Target, a bacterial CAP domain-containing protein: MKVKNTHSILYSFSLLIITFGFITPSYAEKGKNAEQQELIKLINEGRKKKDLKPLKLGQSEDKAAQKWAEHMQKTNDLVHGGFDGAQCIGEGEDAKKVYNAWMGSKPHREGLMGKEYREIGIGKAGKYWVVNLK

Starting binder, a 122-residue nanobody: QVQLQESGGGLVQAGGSLRLSCAASGTIEDIFYAGWYRQAPGKERELVASIDSGGSTNYADSVKGRFTISRDNAKNTVYLQMNSLKPEDTAVYYCAVLVPIVAGSGRDKRYWGQGTQVTVSS

Backbone model:
């Protein structure tokens, strides 16, 4: 009994130390630069604070978002398109600026924090940003 | 629907100043983004300055340090203060806004003004 209880307590403390996950929110998504990765991180941190599931990169949404960001850069025109679902568009040089703009707008914040969404696509071209949600 | 009315354009000598106003009216709950664009004859329309609902601003390189965009949410009005004007600033200036249309969709509708002429003489 004494050895069993002592080993369980010590191993429980040791197991707690090693059971911390290695969720590295800041890593290169395939084809995503550092600012796009930061935006995914900011969105998923905000969702976690609201007890929402994190969004995962979805390939079709992501390709569509990137293509549309490039379209907006080429035309120098901030306009929705290239995706039929929920979409946020914006201008900003960095992820924090565009995230704060959307979160400061209730309709856009409700989009980013929508509990029904599972996947995200993120496009960036120059100052233009596209987030597709599915 | 939303209507935009630009004012404050005109003829000014190089080195002078103008202040453009864009007053929005109609059914407006929120303006997510406002921008000033300009188009000179034979040129494509270009973004000059923008401001979002969080107050973050963006400027074309050609106007940085000379132009300032601002907004007055109580009046639904967007301003462009234009200082140290140059002949190459001569254009029709357009106001545009994005207004969210469906809660939770992220989607906005864009509205354009009719434009106001700015002419800078040497």
């Amino acid at each position: 009994m004494k050895v069993k209880n002592t080993h369980s307590i010590l191993y429980s403390f040791s197991l707690l130390i090693i059971t911390f996950g290695f969720i590295t929110p800041s890593y290169a998504e395939k084809g995503k630069n550092a600012e796009q990765q930061e935006l995914i991180k900011l969105i998923n941190e905000g969702r976690k604070k609201k007890d929402l599931k994190p969004l995962k990169l979805g390939q079709s949404e992501d390709k569509a978002a990137q293509k549309w960001a490039e379209h907006m850069q080429k035309t120098n025109d901030l306009v929705h398109g290239g995706f039929d679902g929920a979409q946020c568009i914006g201008e900003g040089e960095d992820a924090k600026k565009v995230y704060n703009a959307w979160m400061g707008s209730k309709p856009h914040r409700e989009g980013l924090m929508g509990k029904e969404y599972r996947e995200i696509g993120i496009g960036k071209a120059g100052k233009y940003w596209v987030v597709n949600l599915k | 629907q939303v209507q935009l009315q630009e004012s404050g354009g005109g003829l000014v000598q190089a080195g002078g100043s103008l202040r453009l106003s864009c007053a929005a009216s109609g059914t407006i709950e929120d303006i997510f983004y406002a921008g000033w664009y300009r188009q000179a004859p034979g040129k494509e329309r270009e973004l000059v300055a923008s401001i979002d609902s969080g107050g973050s601003t963006n400027y074309a390189d050609s106007v940085k340090g000379r132009f300032t965009i601002s907004r007055d949410n109580a009046k639904n009005t967007v301003y462009l203060q234009m200082n140290s004007l140059k002949p190459e600033d001569t254009a029709v200036y357009y106001c545009a806004v994005l207004v969210p249309i469906v809660a939770g969709s992220g989607r906005d509708k864009r509205y354009w003004g009719q434009g106001t002429q700015v002419t800078v003489s040497s």

The site comprised a helical face of the target (A101, W102, P107, H108), strand residues Q87 and E91, and a loop running from D77 to G85. The binder's CDR1 and CDR2 lay around target A101 and E91, while CDR3 reached the loop, Q87, P107 and H108. Residues are numbered sequentially along each chain, not by an antibody scheme. All structures and changes in binding were computed predictions, and none was measured.

The first mutant carried R107I in CDR3, where the arginine had rested against target H80 and hydrogen-bonded to the backbone of F83 and G85. The replacement amounted to a large downgrade in predicted binding relative to the starting design. No reliable pose emerged. Isoleucine has neither the reach nor the donor groups of arginine, so an anchor to the target loop was probably lost.

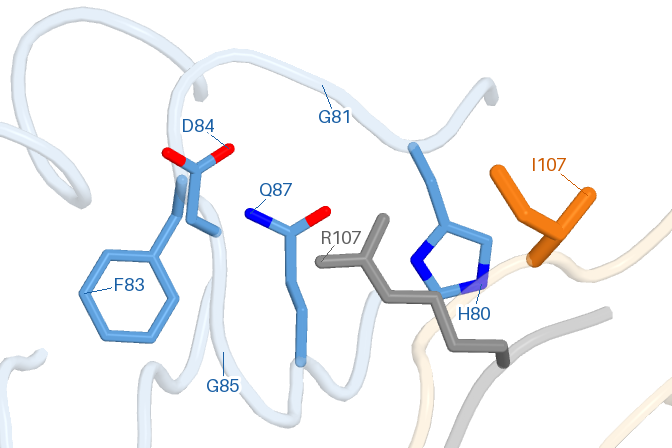
R107I is shown near target H80, F83 and G85, with the old side chain in gray, the new one in orange and target residues in blue. In every panel, a dashed line is a polar contact in that particular model; the description keeps to bonds found in a majority of the models.

P100I replaced a CDR3 proline that had packed against target P107 and H108. This mutant's predicted affinity was far lower than that of the current lead, still the starting design. The complex could not be modelled with confidence. The proline ring may have supplied both a compact contact surface and a restraint on the shape of CDR3.

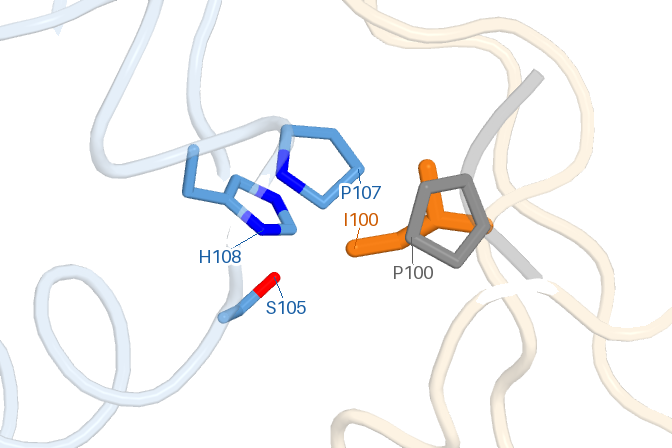
P100I is shown with target S105, P107 and H108.

The next mutant combined S53D in CDR2 with P100S. Binder S53 had only grazed target A101, G104 and S105, while P100 had lain against P107 and H108. With both replacements made, binding was expected to be much poorer, and the binder's placement was uncertain. Loss of the proline was a plausible cause given P100I, but the effect of S53D was not separated from it.

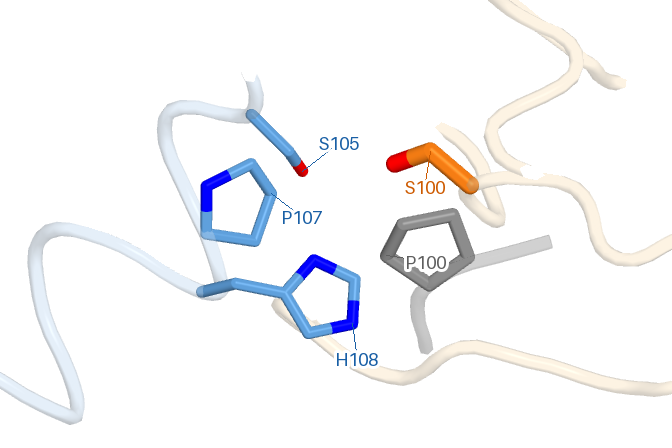
P100S is shown laid onto the earlier design's pose, with target S105, P107 and H108.

R107N returned to the arginine that engaged target H80, F83 and G85. Introducing it was predicted to weaken binding. The asparagine only brushed H80, and binder G104, S105 and G106 lost their backbone hydrogen bonds to target Y117, Q87 and H108, respectively. In CDR1, D30 gained contacts with target S105 and K106, and F32 with G90, but these did not compensate. Together with R107I, this suggested that the position needed length as well as polarity.

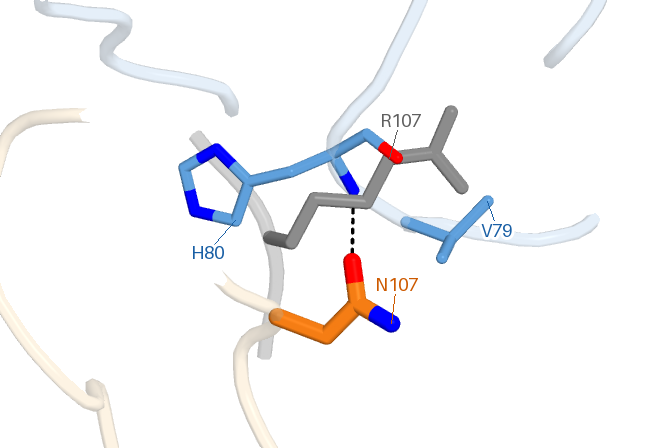
R107N is shown with target V79 and H80, the old binder laid onto the new pose.

Y33G removed a CDR1 side chain that had packed against target L78 and E91 and hydrogen-bonded to E91. In the model, this was a severe setback for binding, and no dependable pose was found. Glycine could supply neither the ring nor the hydroxyl, and it may also have loosened CDR1.

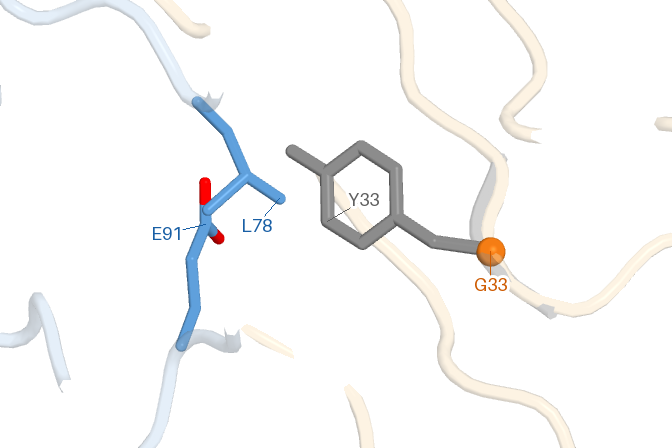
Y33G is shown laid onto the earlier design's pose, with target L78 and E91.

D108N altered a CDR3 aspartate that had hydrogen-bonded to target H80 and H108 through its side chain, and to H80 through its backbone. Computed affinity appeared lower than that of the current lead. Asparagine kept all of these bonds, so the contacts did not explain the decline. A charged carboxylate may have been a better partner for the histidines than a neutral amide.

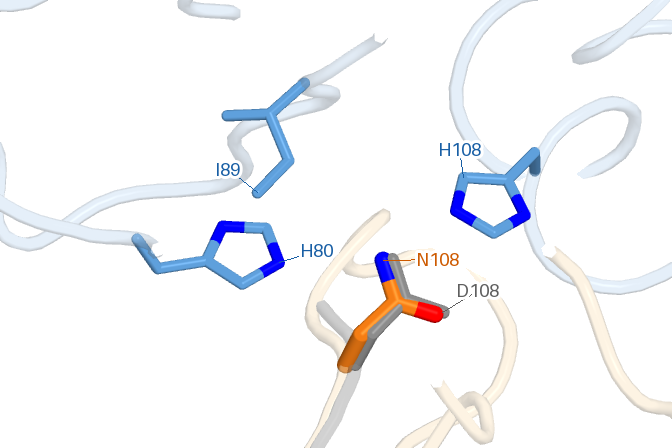
D108N is shown with target H80, I89 and H108.

S56D changed a CDR2 serine at the edge of the site, in faint contact with target K97. With this replacement, binding was expected to be comparable, and the current lead was retained. The aspartate remained just as marginal and formed no salt bridge with K97. Merely placing opposite charges near each other seemed insufficient.

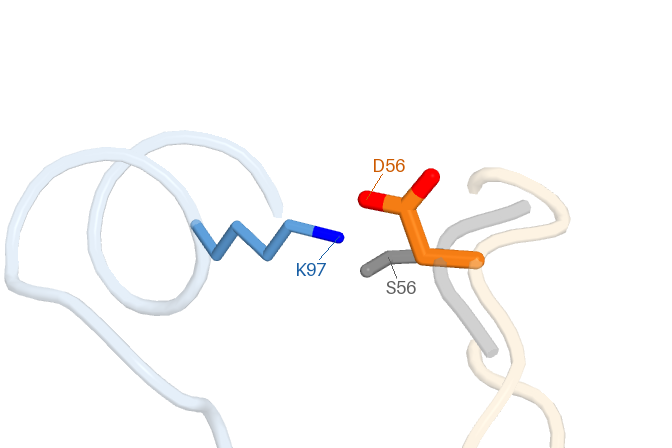
S56D is shown with target K97.

D52N changed a CDR2 aspartate that had packed against target A101. Its introduction was predicted to improve binding, and the mutant became the current lead. The asparagine touched target E91 and A101 only lightly, and binder G104 lost its backbone hydrogen bonds to P107 and Y117. The contacts thus offered no clear explanation, although removing a negative charge near target E91 may have relieved repulsion.

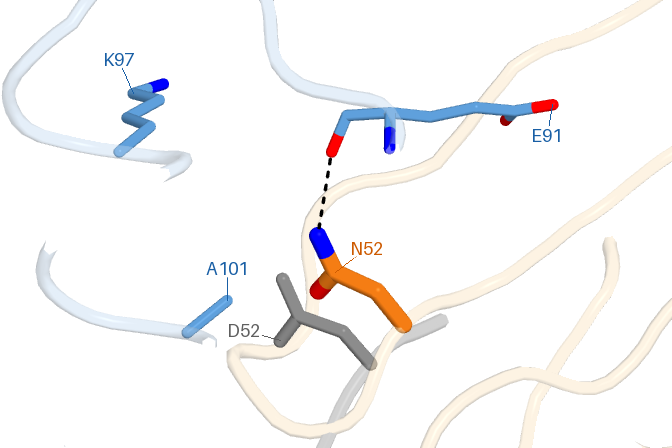
D52N is shown with target E91, K97 and A101.

On the D52N background, Y33R replaced the tyrosine that lay against target L78 and hydrogen-bonded to E91. This counted as a downgrade to predicted binding. The arginine still met L78 and formed a salt bridge with E91, but binder N58 lost the hydrogen bond it made to E91 in the current lead. As Y33G had also suggested, the site seemed to prefer a rigid ring with a hydroxyl, and a complementary charge was not an adequate substitute.

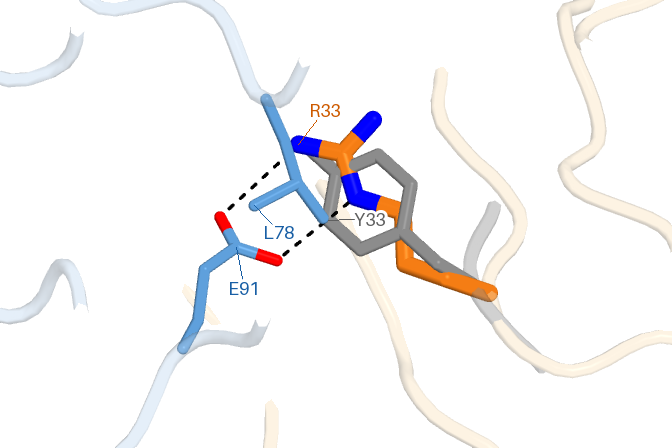
Y33R is shown with target L78 and E91.

T57I altered a CDR2 threonine that had no persistent contact with the target. Modelled affinity appeared about the same as that of the current lead, and the replacement was not kept. Isoleucine likewise stayed clear of the target, so its added hydrophobic surface presumably had no partner there.

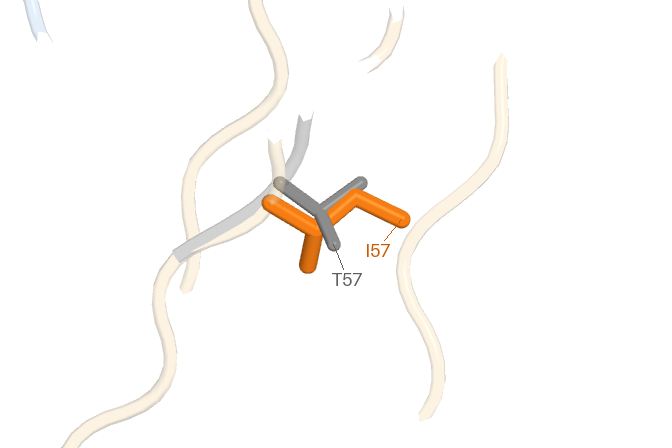
T57I is shown, with no target residue close enough to be drawn.

S105R replaced a binder serine in CDR3 whose backbone had hydrogen-bonded to that of target Q87. With this change, binding was expected to be better, and the mutant carrying D52N and S105R became the current lead. The arginine preserved the backbone bond and added packing against target A86. The longer side chain probably extended the contact along this strand without disturbing the existing pairing.

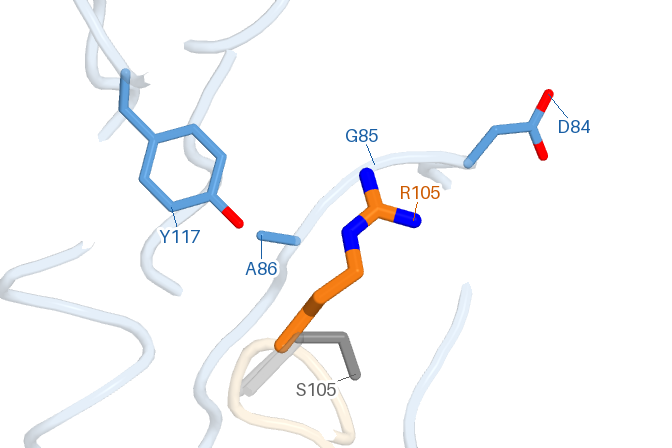
S105R is shown with target D84, G85, A86 and Y117.

N58D changed a CDR2 asparagine that had packed against and hydrogen-bonded to target E91. Introducing the acid was predicted to weaken binding. The aspartate instead contacted target K127 and formed a salt bridge with it. Hydrogen bonds present in the current lead, from binder N52 to the E91 backbone and between the backbones of binder R107 and target Q87, were lost. Repulsion from E91 may have outweighed the new ion pair, in keeping with D52N.

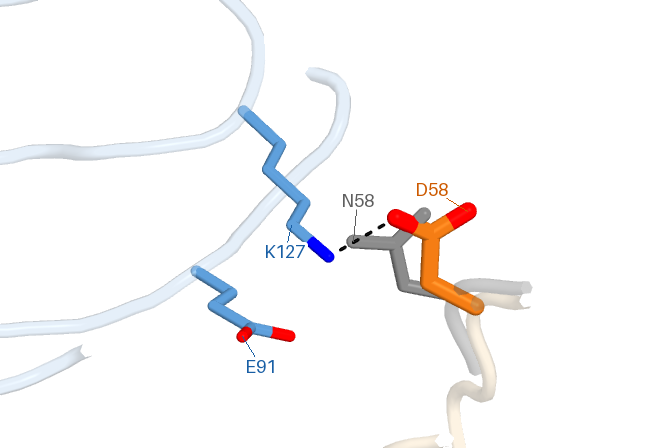
N58D is shown with target E91 and K127.

N58Q lengthened the same E91-contacting side chain while preserving its amide. The replacement was essentially neutral for predicted binding and was not carried forward. Glutamine kept the hydrogen bond and packed against both target E91 and K127. A neutral amide of either length seemed acceptable, and the extra contact brought no evident benefit.

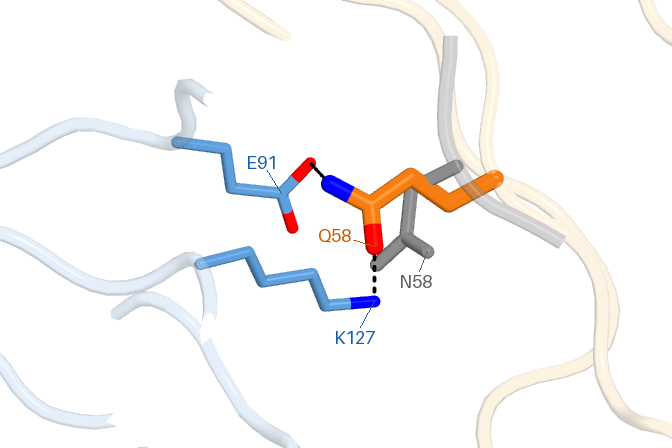
N58Q is shown with target E91 and K127.

G106N added a side chain to a CDR3 glycine whose backbone had hydrogen-bonded to target H108. The mutant's computed affinity fell far below that of the current lead. The asparagine lacked that bond and only skimmed target H80, Q87, C88, P107, H108 and G111. Binder R105 left A86 for a salt bridge and hydrogen bond with target D84, while binder R107 exchanged its backbone pairing with Q87 for a side-chain bond. There was probably too little room for asparagine, which would have forced the loop to rearrange.

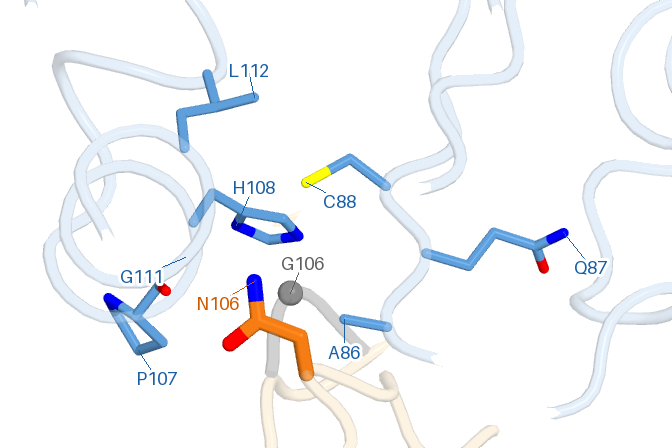
G106N is shown with target Q87, C88, P107, H108 and G111.

S53N and G54I were made together in CDR2, where the serine had lightly touched target A101 and the glycine had made no lasting contact. With both in place, binding was expected to be better, and the mutant became the current lead. Binder N53 packed against A101 and hydrogen-bonded to its backbone, and I54 lay against target N100 and A101, although N52 lost its bond to the E91 backbone. Fuller coverage of the helix was the likely reason, but neither replacement could be credited alone.

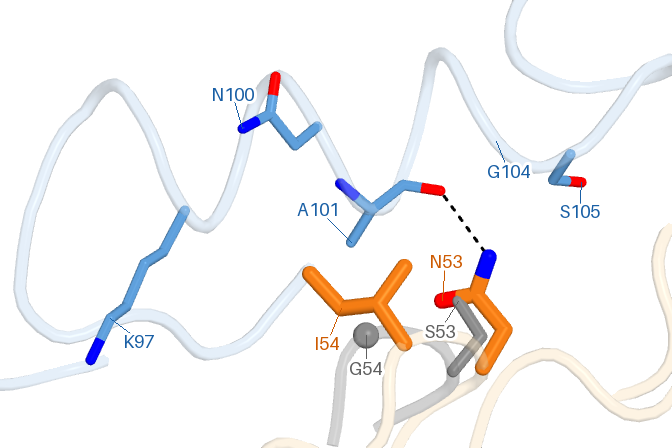
S53N and G54I are shown with target K97, N100, A101, G104 and S105.

The best design overall carried D52N, S53N, G54I and S105R. It was predicted to bind far better than the starting nanobody, and its interface was modelled with confidence.

Final design: QVQLQESGGGLVQAGGSLRLSCAASGTIEDIFYAGWYRQAPGKERELVASINNIGSTNYADSVKGRFTISRDNAKNTVYLQMNSLKPEDTAVYYCAVLVPIVAGRGRDKRYWGQGTQVTVSS

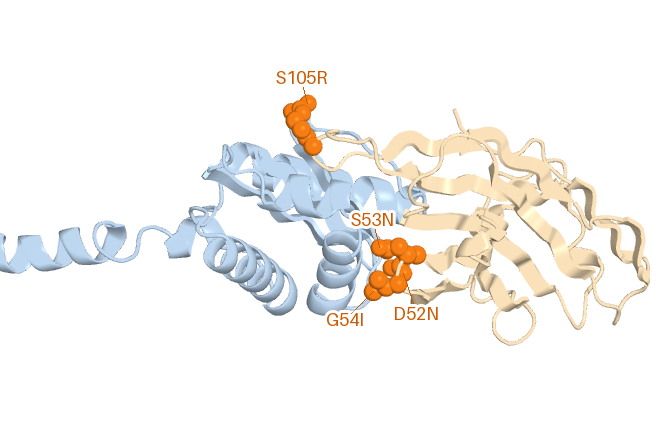
The final complex is shown with the target in pale blue, the binder in pale orange and the side chains that differ from the start as orange spheres.

Overall, the predictions favored a binder whose CDR3 kept proline at 100 against target P107 and H108, glycine at 106, arginine at 107 reaching the backbone of target F83 and G85, and aspartate at 108 engaging target H80 and H108. Binder position 105 benefited from an arginine lying against target A86. In CDR1, tyrosine was preferred at 33, where it met both target L78 and E91. Binder F32, Y37, L47, S50, L98 and R110 also contacted the target in the final model, but their importance was not tested.

In CDR2, the predictions favored neutral amides at 52 and 58, near target E91, and the pairing of asparagine at 53 with isoleucine at 54 against the helix at N100 and A101. The replacements tried at 56 and 57 made little difference. The features disfavored were acidic side chains near E91, added bulk at binder position 106, and loss of the binder's Y33, P100, R107 or the charge on D108. New salt bridges did not improve predicted binding when they came at the expense of existing hydrogen bonds.